# Fitting a nanobody to a DUF1311 domain-containing protein

The site on this DUF1311 domain-containing protein from Gammaproteobacteria poses a problem of mixed chemistry. Its helices and loops place greasy side chains beside charged and polar ones, so a binder that covers the former risks stripping water from the latter. Our binder is a 125-residue nanobody. All structures and binding changes described here come from computation on predicted interfaces, not from measurement.

Target sequence: MTAFGKTVNDNAICNLPSAMCKLEADLLAADKELNKTYQSILQKNASGGFDDSYVSKGEIRKTLIQSQRAWLLFWDENCKAYYTLNSGGAQRNEAKMECQIDMLQERIQYLKKVYL

Starting nanobody: DVQLVESGGGLVQAGGSLRLSCAASGFTVSDASMYWGRQAPGKGREWVSGIGAFGGRTAYASSVKGRFTISRDNAKNTLYLQMNNLKPEDTALYYCAKPLGLFIGADVDELFVYWGQGTQVTVSS

Folding the sequences together gives this model.
Amino acid sequence: MTAFGKTVNDNAICNLPSAMCKLEADLLAADKELNKTYQSILQKNASGGFDDSYVSKGEIRKTLIQSQRAWLLFWDENCKAYYTLNSGGAQRNEAKMECQIDMLQERIQYLKKVYL
Amino acid sequence: DVQLVESGGGLVQAGGSLRLSCAASGFTVSDASMYWGRQAPGKGREWVSGIGAFGGRTAYASSVKGRFTISRDNAKNTLYLQMNNLKPEDTALYYCAKPLGLFIGADVDELFVYWGQGTQVTVSS
Repeated sequence: MTAFGKTVNDNAICNLPSAMCKLEADLLAADKELNKTYQSILQKNASGGFDDSYVSKGEIRKTLIQSQRAWLLFWDENCKAYYTLNSGGAQRNEAKMECQIDMLQERIQYLKKVYL
Repeated sequence: DVQLVESGGGLVQAGGSLRLSCAASGFTVSDASMYWGRQAPGKGREWVSGIGAFGGRTAYASSVKGRFTISRDNAKNTLYLQMNNLKPEDTALYYCAKPLGLFIGADVDELFVYWGQGTQVTVSS
């Protein structure tokens, strides 16, 4: 059970402007969906869903973890770089959040297409 | 390089208070989701409290809600955990953590989290 989503709804008000509160909700939902997609792939591997492969379950798990870690680091830096391009603009926080959402959605689709 | 250094632990009587600090380097705490976890002897890590990157939304495990307060000082790049009304079951090694993503819940795979070395909290009855 995630405490973040439940506790935030119970105890906190979004302190951002209204449009940014929607972006934050979409961002958190996409981040949660990415984690769920990743865990589904681990479960498929563990249950034998890739046993047609020449490579072991251990190697599939290892390379997935390594690619996901590398992707998360890239995602963070890429959207910081995009934020920098929008410095001085009134909507640069929104641009960063949109970058983050778009990349998360693309990664989710890639992982589903390749593994699931 | 991301580094997290916890301090402020110690021995305290039940009912007492402690304030933990987590000095962060290699990133800006205001730009990150962060959380505190703890590990009692012989047990797995338990998520305690989290703070979101935008606007400072907070979340708490039910076992600590109302007693613990997470906060940060962006000028000092430091995360805090104020612990009040401490109980013996709060005895643990306390860690601050920065996930690679933005999600701060207990469902995050630990392989995608930077952890500090921890600070020991011991609550005597």

Numbering runs sequentially along each chain, without an antibody scheme. At the start, the binder's CDR2 loop rests Phe54 against target Leu27 and Met97 and pairs Arg57 with target Glu24. Its CDR3 loop spreads over two helical stretches of the target, Leu27 to Tyr38 and Ile65 to Trp75. Each candidate is an edited copy of the parent, the best binder so far, and is judged against it.

## Candidate 1: G55E/L100Y

All told, the G55E/L100Y variant is predicted to bind more weakly, and the parent stays. In the parent, the Gly55 backbone hydrogen-bonds to target Asn15, and Leu100 lies against target Arg69 and Leu72. The candidate cannot be placed reliably on the target, so there are no new contacts to interpret and neither edit can be singled out.

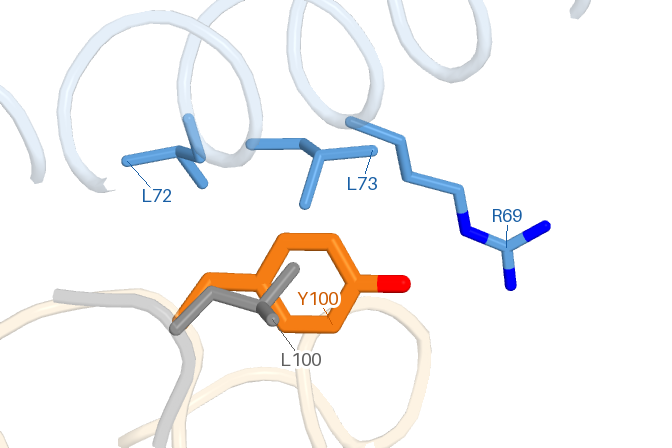
L100Y, with the old side chain in gray, the new one in orange, and target Arg69, Leu72 and Leu73 in blue. The close-ups each come from a single predicted structure, whose polar contacts are dashed; the text counts only contacts that most of the models share.

## Candidate 2: F103Q/L111N

The computed verdict on F103Q/L111N is beneficial, and it becomes the parent. Gln103 keeps the phenylalanine's contact with target Asp31 and Lys32 while adding hydrogen bonds to Asp31 and the target's Leu28 backbone. Binder Leu102 also gains contact and a backbone hydrogen bond with that aspartate. Asn111, like the leucine it replaces, meets target Ile65 and bonds through its backbone to target Arg69. The new polar bonds are a plausible cause, though the edits are not separated.

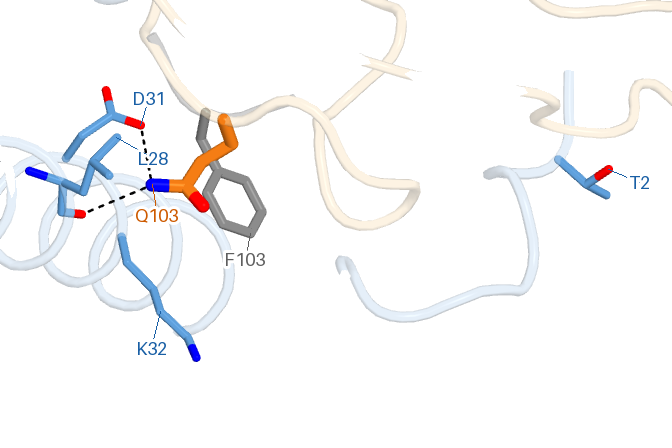
F103Q beside target Leu28, Asp31 and Lys32.

## Candidate 3: I104L/D107H

With I104L/D107H, the modelled association seems to deteriorate, so both edits are dropped. Ile104 sits against target Val8, which leucine only grazes. His107 loses the backbone hydrogen bond that aspartate makes to target Asn35 and merely brushes target Phe4 and Gln39. Binder Gln103 also loses a hydrogen bond to target Asp31 and its contact with Lys32, suggesting that the disturbance spreads along the loop.

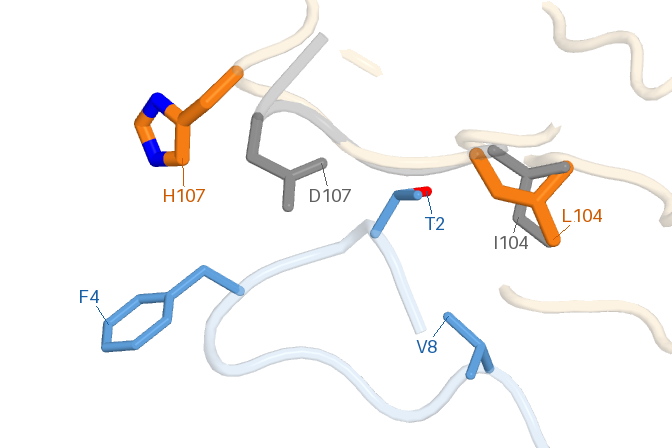
I104L/D107H near target Thr2, Phe4 and Val8, with the old binder laid onto the new pose.

## Candidate 4: F54M/L100V

F54M/L100V is predicted to hurt binding badly and is set aside. The parent's Phe54 touches target Leu16 and Met97, and its Leu100 touches target Arg69 and Leu72. Trading a rigid ring for a flexible chain while shortening the leucine could loosen both patches, but no trustworthy arrangement of the complex emerges to check this.

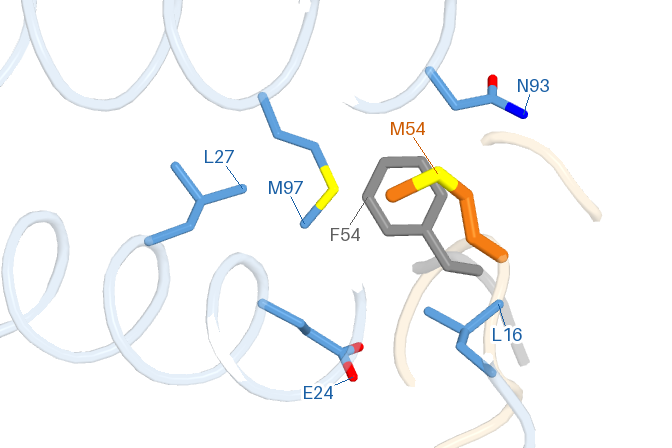
F54M among target Leu16, Leu27 and Met97.

## Candidate 5: F112I/Y114F

The F112I/Y114F form is expected to grip the target more tightly, and both edits carry forward. Ile112 retains target Tyr38, Gln68 and Leu72 but gives up the ring's reach to Ile65 and Arg69. Phe114 settles against target Leu73, which tyrosine only skims, and binder Asp107 gains a backbone hydrogen bond to target Gln39. Removing a hydroxyl beside a leucine may help, as may reducing bulk at position 112.

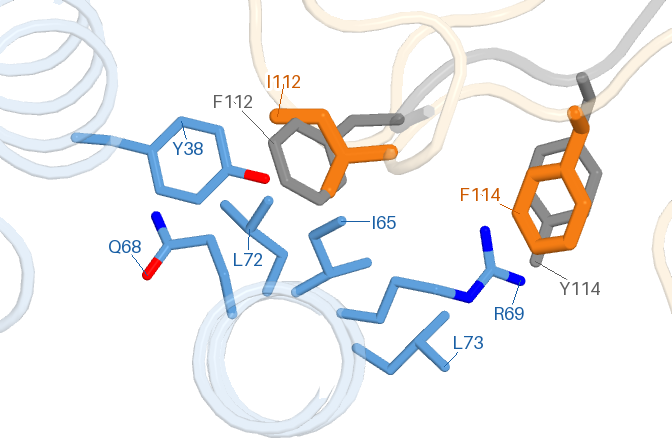
F112I/Y114F with target Tyr38, Gln68, Leu72 and Leu73.

## Candidate 6: G52Y

Edited by G52Y, the nanobody is predicted to bind more strongly, making this the parent. Gly52 has no lasting contact with the target, whereas tyrosine just reaches target Leu28. The backbone of binder Gly55 also gains a hydrogen bond to target Glu24. With so light a direct touch, the ring may act partly by positioning CDR2.

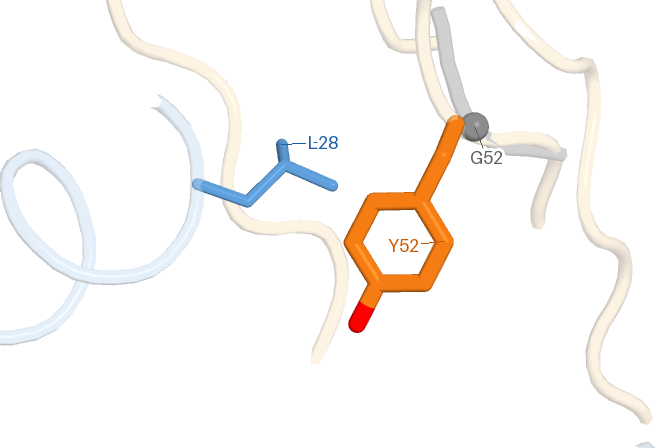
G52Y next to target Leu28.

## Candidate 7: Q103W

Overall, the Q103W variant binds more weakly in the prediction, so glutamine stays. Tryptophan keeps the backbone bond to target Asp31 and reaches further, to target Val8 and Asn35, while CDR2 gains some packing too. However, glutamine's side-chain hydrogen bonds to target Asp31 and the Leu28 backbone disappear. Matching these polar groups appears to be worth more than covering extra surface.

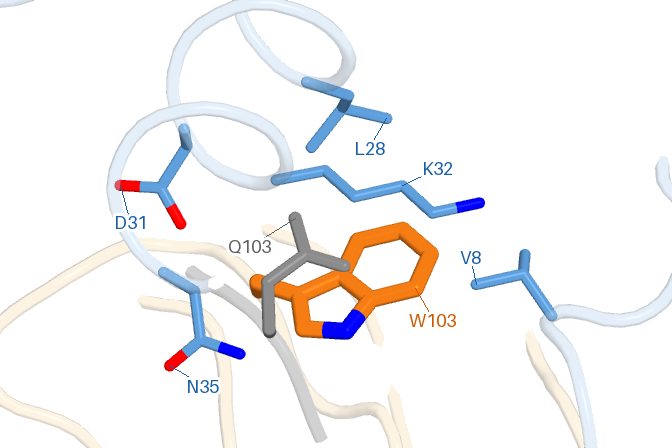
Q103W with target Val8, Leu28, Asp31, Lys32 and Asn35.

## Candidate 8: R57F/E110L

For R57F/E110L, the computed verdict is strongly detrimental, and the parent stands. Phe57 keeps contact with target Ala12 and adds Leu28, but cannot replace arginine's salt bridge to target Glu24. Binder position 110 makes no persistent contact before or after. The lost charge pair is the likelier explanation, although an indirect effect of E110L remains possible.

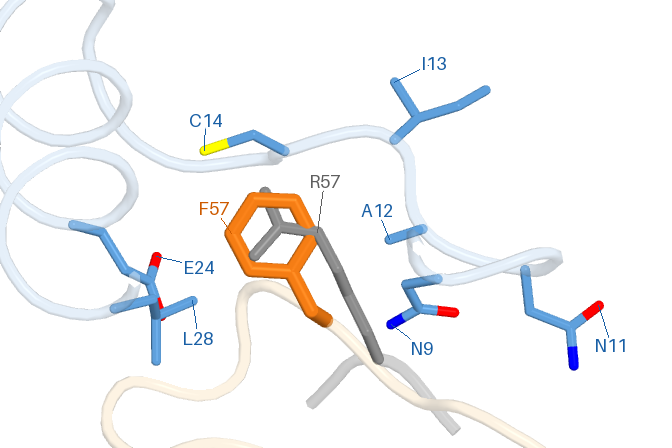
R57F near target Ala12, Glu24 and Leu28.

## Candidate 9: I112E/F114Y

With I112E/F114Y, the predicted association deteriorates sharply, and neither edit is kept. Glu112 hydrogen-bonds to target Tyr38, but binder Asp109 loses its own bond to that residue, and isoleucine's contact with target Gln68 goes. Tyr114 has only a glancing hold on target Leu73, where phenylalanine sits firmly. A carboxylate against target Leu72 probably pays a price for shedding water that an exchanged hydrogen bond cannot repay.

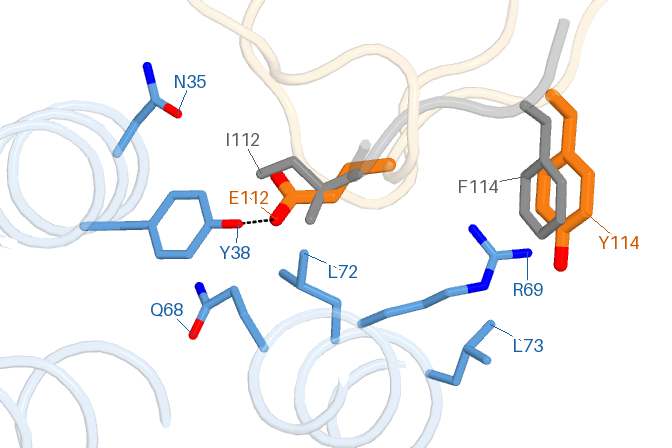
I112E/F114Y beside target Tyr38, Gln68, Leu72 and Leu73.

## Candidate 10: A106R/I112L

A106R/I112L helps binding in the calculation and becomes the parent. Leu112 keeps isoleucine's contacts with target Tyr38, Gln68 and Leu72 and adds Arg69. Arg106 lies against target Phe4, as alanine does, and binder Tyr52 now rests fully on target Leu28. Leucine branches further from the backbone than isoleucine and may fit better here, but the gain belongs to the pair.

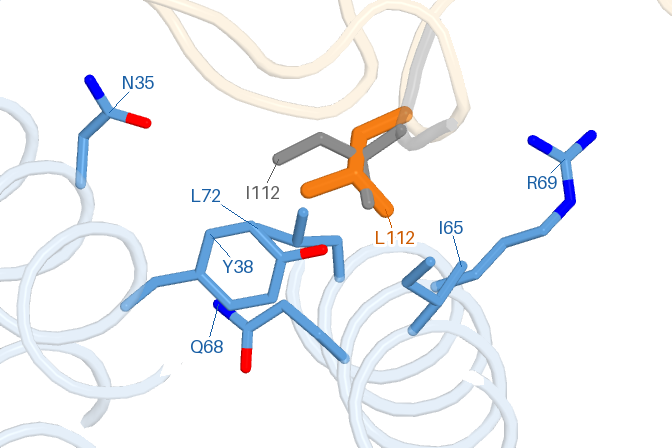
I112L among target Tyr38, Gln68, Arg69 and Leu72.

## Candidate 11: L100F/Q103M

The L100F/Q103M form is modelled to grip less tightly and is dropped. Phe100 meets the same target residues as leucine: Arg69, Leu72 and Leu73. Met103 is about glutamine's size and preserves its packing, but lacks the amide that bonds to target Asp31 and the Leu28 backbone. That loss echoes Q103W, though Phe100 could also contribute.

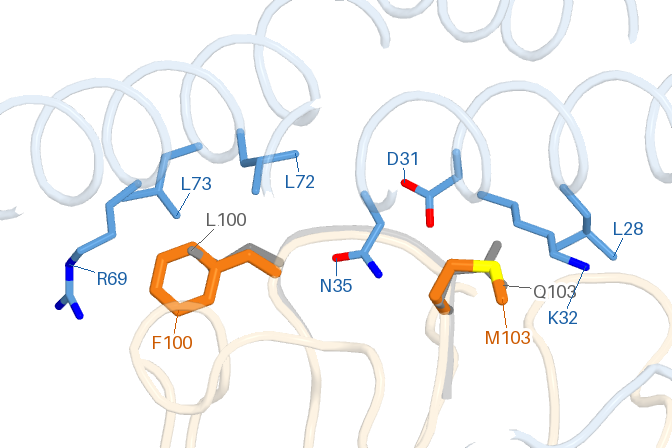
L100F/Q103M with target Leu28, Asp31, Arg69 and Leu72.

## Candidate 12: L100Y/R106L

Given L100Y/R106L, the nanobody is expected to bind about as strongly, so the parent is retained. Tyr100 preserves leucine's contacts with target Arg69, Leu72 and Leu73. Leu106 lets go of target Phe4, and binder Asp109 loses its hydrogen bond to target Tyr38. Position 100 apparently has room for a ring in this parent, and the contacts do not explain why the losses cost so little.

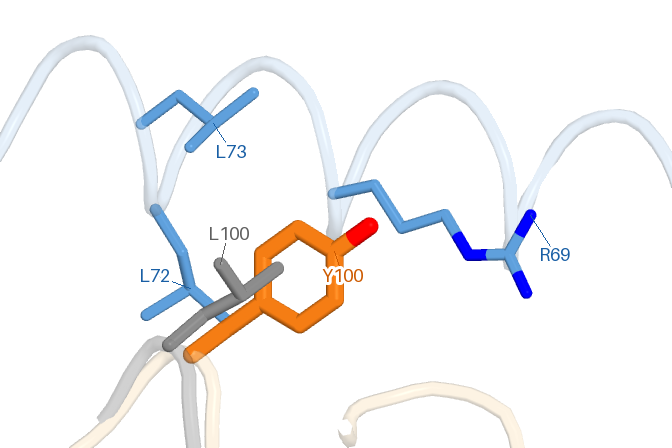
L100Y against target Arg69, Leu72 and Leu73.

## Candidate 13: A53V/G55M

On balance, the A53V/G55M variant is predicted to bind much as the parent does, and it is not adopted. Val53 brushes target Glu24, as alanine does, and also Leu28. Met55 keeps glycine's backbone bond to target Glu24 and adds side-chain contact with Cys14, Leu16 and Glu24. This part of CDR2 seems to accept larger uncharged residues without profiting from them.

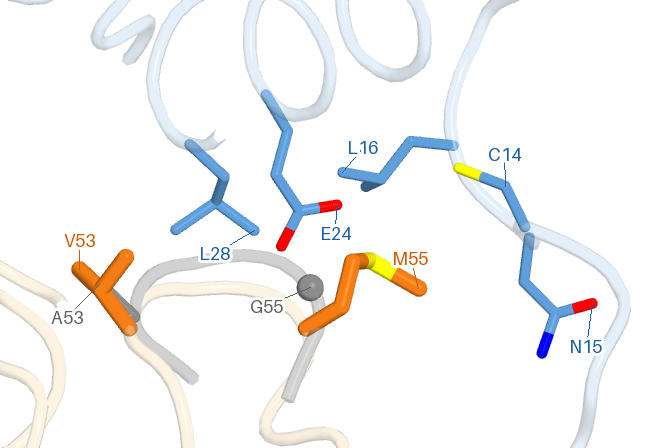
A53V/G55M near target Cys14, Leu16, Glu24 and Leu28.

## Candidate 14: L102R

The prediction rates L102R as detrimental, so leucine remains. Leu102 nestles among target Leu27, Leu28, Asp31 and Trp75. Arginine gains a salt bridge to target Asp76 but loses both target leucines. The new charge pair apparently cannot make up for the hydrophobic packing it displaces.

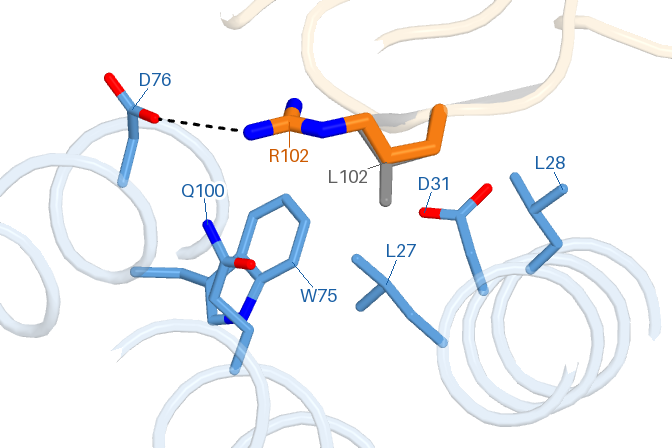
L102R with target Leu27, Leu28, Trp75 and Asp76.

## Candidate 15: R106L

With R106L alone, the modelled association seems to hold, and the parent keeps arginine. Leucine here maintains the contact with target Phe4 and adds Ala3. The positive charge therefore looks dispensable, which also suggests that L100Y is close to neutral in candidate 12.

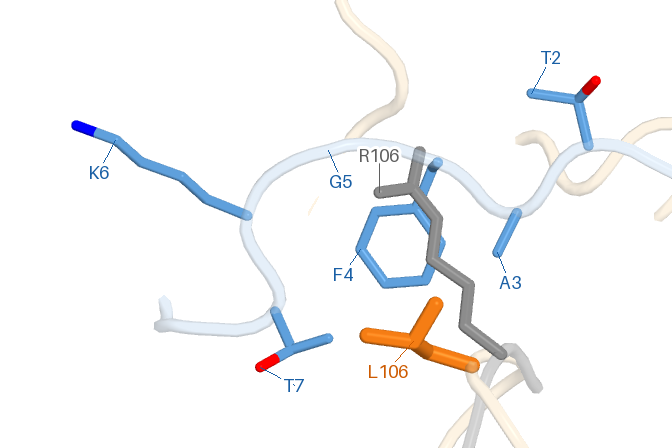
R106L beside target Ala3 and Phe4.

## Candidate 16: G101F

G101F hurts computed binding and is not carried forward. Gly101 sits just within reach of target Asp31, Leu72 and Trp75, and phenylalanine presses against the first two. Added contact does not itself explain the decline. Glycine may allow a close approach or a backbone shape that a bulky residue hinders.

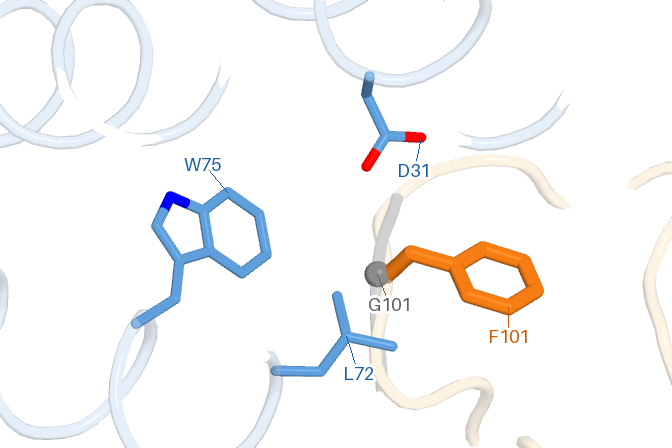
G101F among target Asp31, Leu72 and Trp75.

## Candidate 17: L112F

The L112F form is predicted to hold the target less tightly, so leucine stays. Restoring the starting phenylalanine keeps target Tyr38, Gln68, Arg69 and Leu72 in contact and even adds Ile65. This single edit isolates a preference for leucine that the contacts do not account for. Perhaps the rigid ring fits less comfortably between the helices.

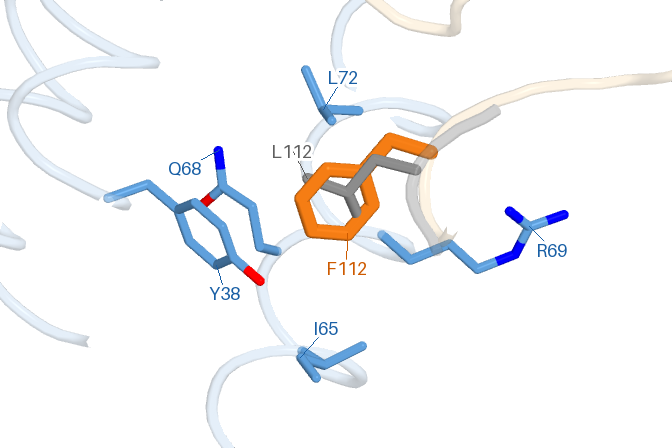
L112F with target Tyr38, Ile65, Gln68, Arg69 and Leu72.

## Candidate 18: Y52L/G101R

Edited by Y52L/G101R, the nanobody is expected to bind far less strongly, and the parent stands. Leu52 keeps tyrosine's contact with target Leu28. Arg101 replaces glycine's light touch with a salt bridge to target Asp31 and a hydrogen bond to Asn35. Meanwhile, binder Gln103 loses its side-chain bonds to target Leu28 and Asp31, and binder Gly55 its bond to target Glu24. Arginine may compete with glutamine for the aspartate, while removing Tyr52 may unsettle CDR2.

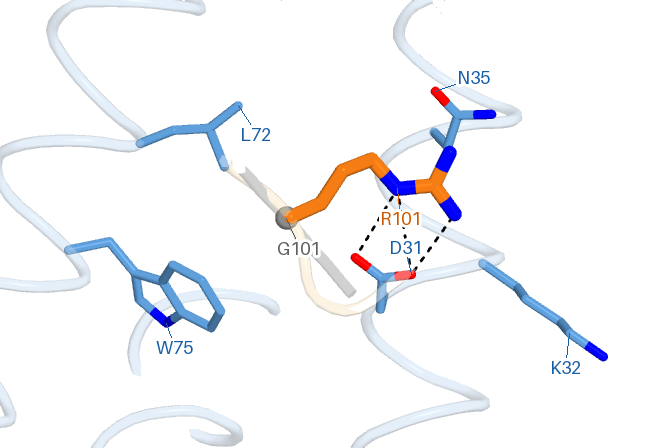
G101R near target Asp31, Lys32 and Asn35.

## The resulting design

The best design is candidate 10, which carries G52Y/F103Q/A106R/L111N/F112L/Y114F relative to the start. It is predicted to bind far better than the starting nanobody, and its interface is modelled with confidence.

Final sequence: DVQLVESGGGLVQAGGSLRLSCAASGFTVSDASMYWGRQAPGKGREWVSGIYAFGGRTAYASSVKGRFTISRDNAKNTLYLQMNNLKPEDTALYYCAKPLGLQIGRDVDENLVFWGQGTQVTVSS

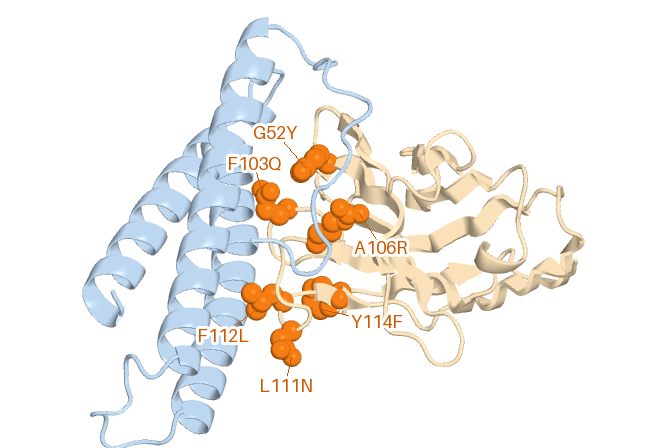
The whole final complex, with the target in pale blue, the binder in pale orange and side chains that differ from the start as orange spheres.

## What this target wants from a binder

The predictions favor a CDR3 that combines a well-placed polar side chain with compact hydrophobic ones. Binder position 103 does best with glutamine, whose amide bonds to target Asp31 and the Leu28 backbone. Leucine is preferred at 102, against target Leu27, Leu28 and Trp75, and at 112, between target Tyr38 and Leu72. Glycine is favored at 101. Binder Leu100 and Phe114 cover the patch around target Leu73, and binder Asp107 and Asn111 supply backbone hydrogen bonds, though these positions are tested only in paired edits.

In CDR2, the predictions favor tyrosine at 52, beside target Leu28, and probably arginine at 57. That arginine's salt bridge to target Glu24 is not constant, however: in the final model it lies against target Asn11 instead. Binder positions 53, 55 and 106 tolerate the hydrophobic replacements tried, without predicted gain.

The changes to avoid are bulk at 101, a nonpolar side chain at 103, arginine at 102 and, probably, an acid at 112. On this surface, a larger footprint or a new salt bridge tends to lower predicted binding when it costs existing hydrogen bonds or hydrophobic packing.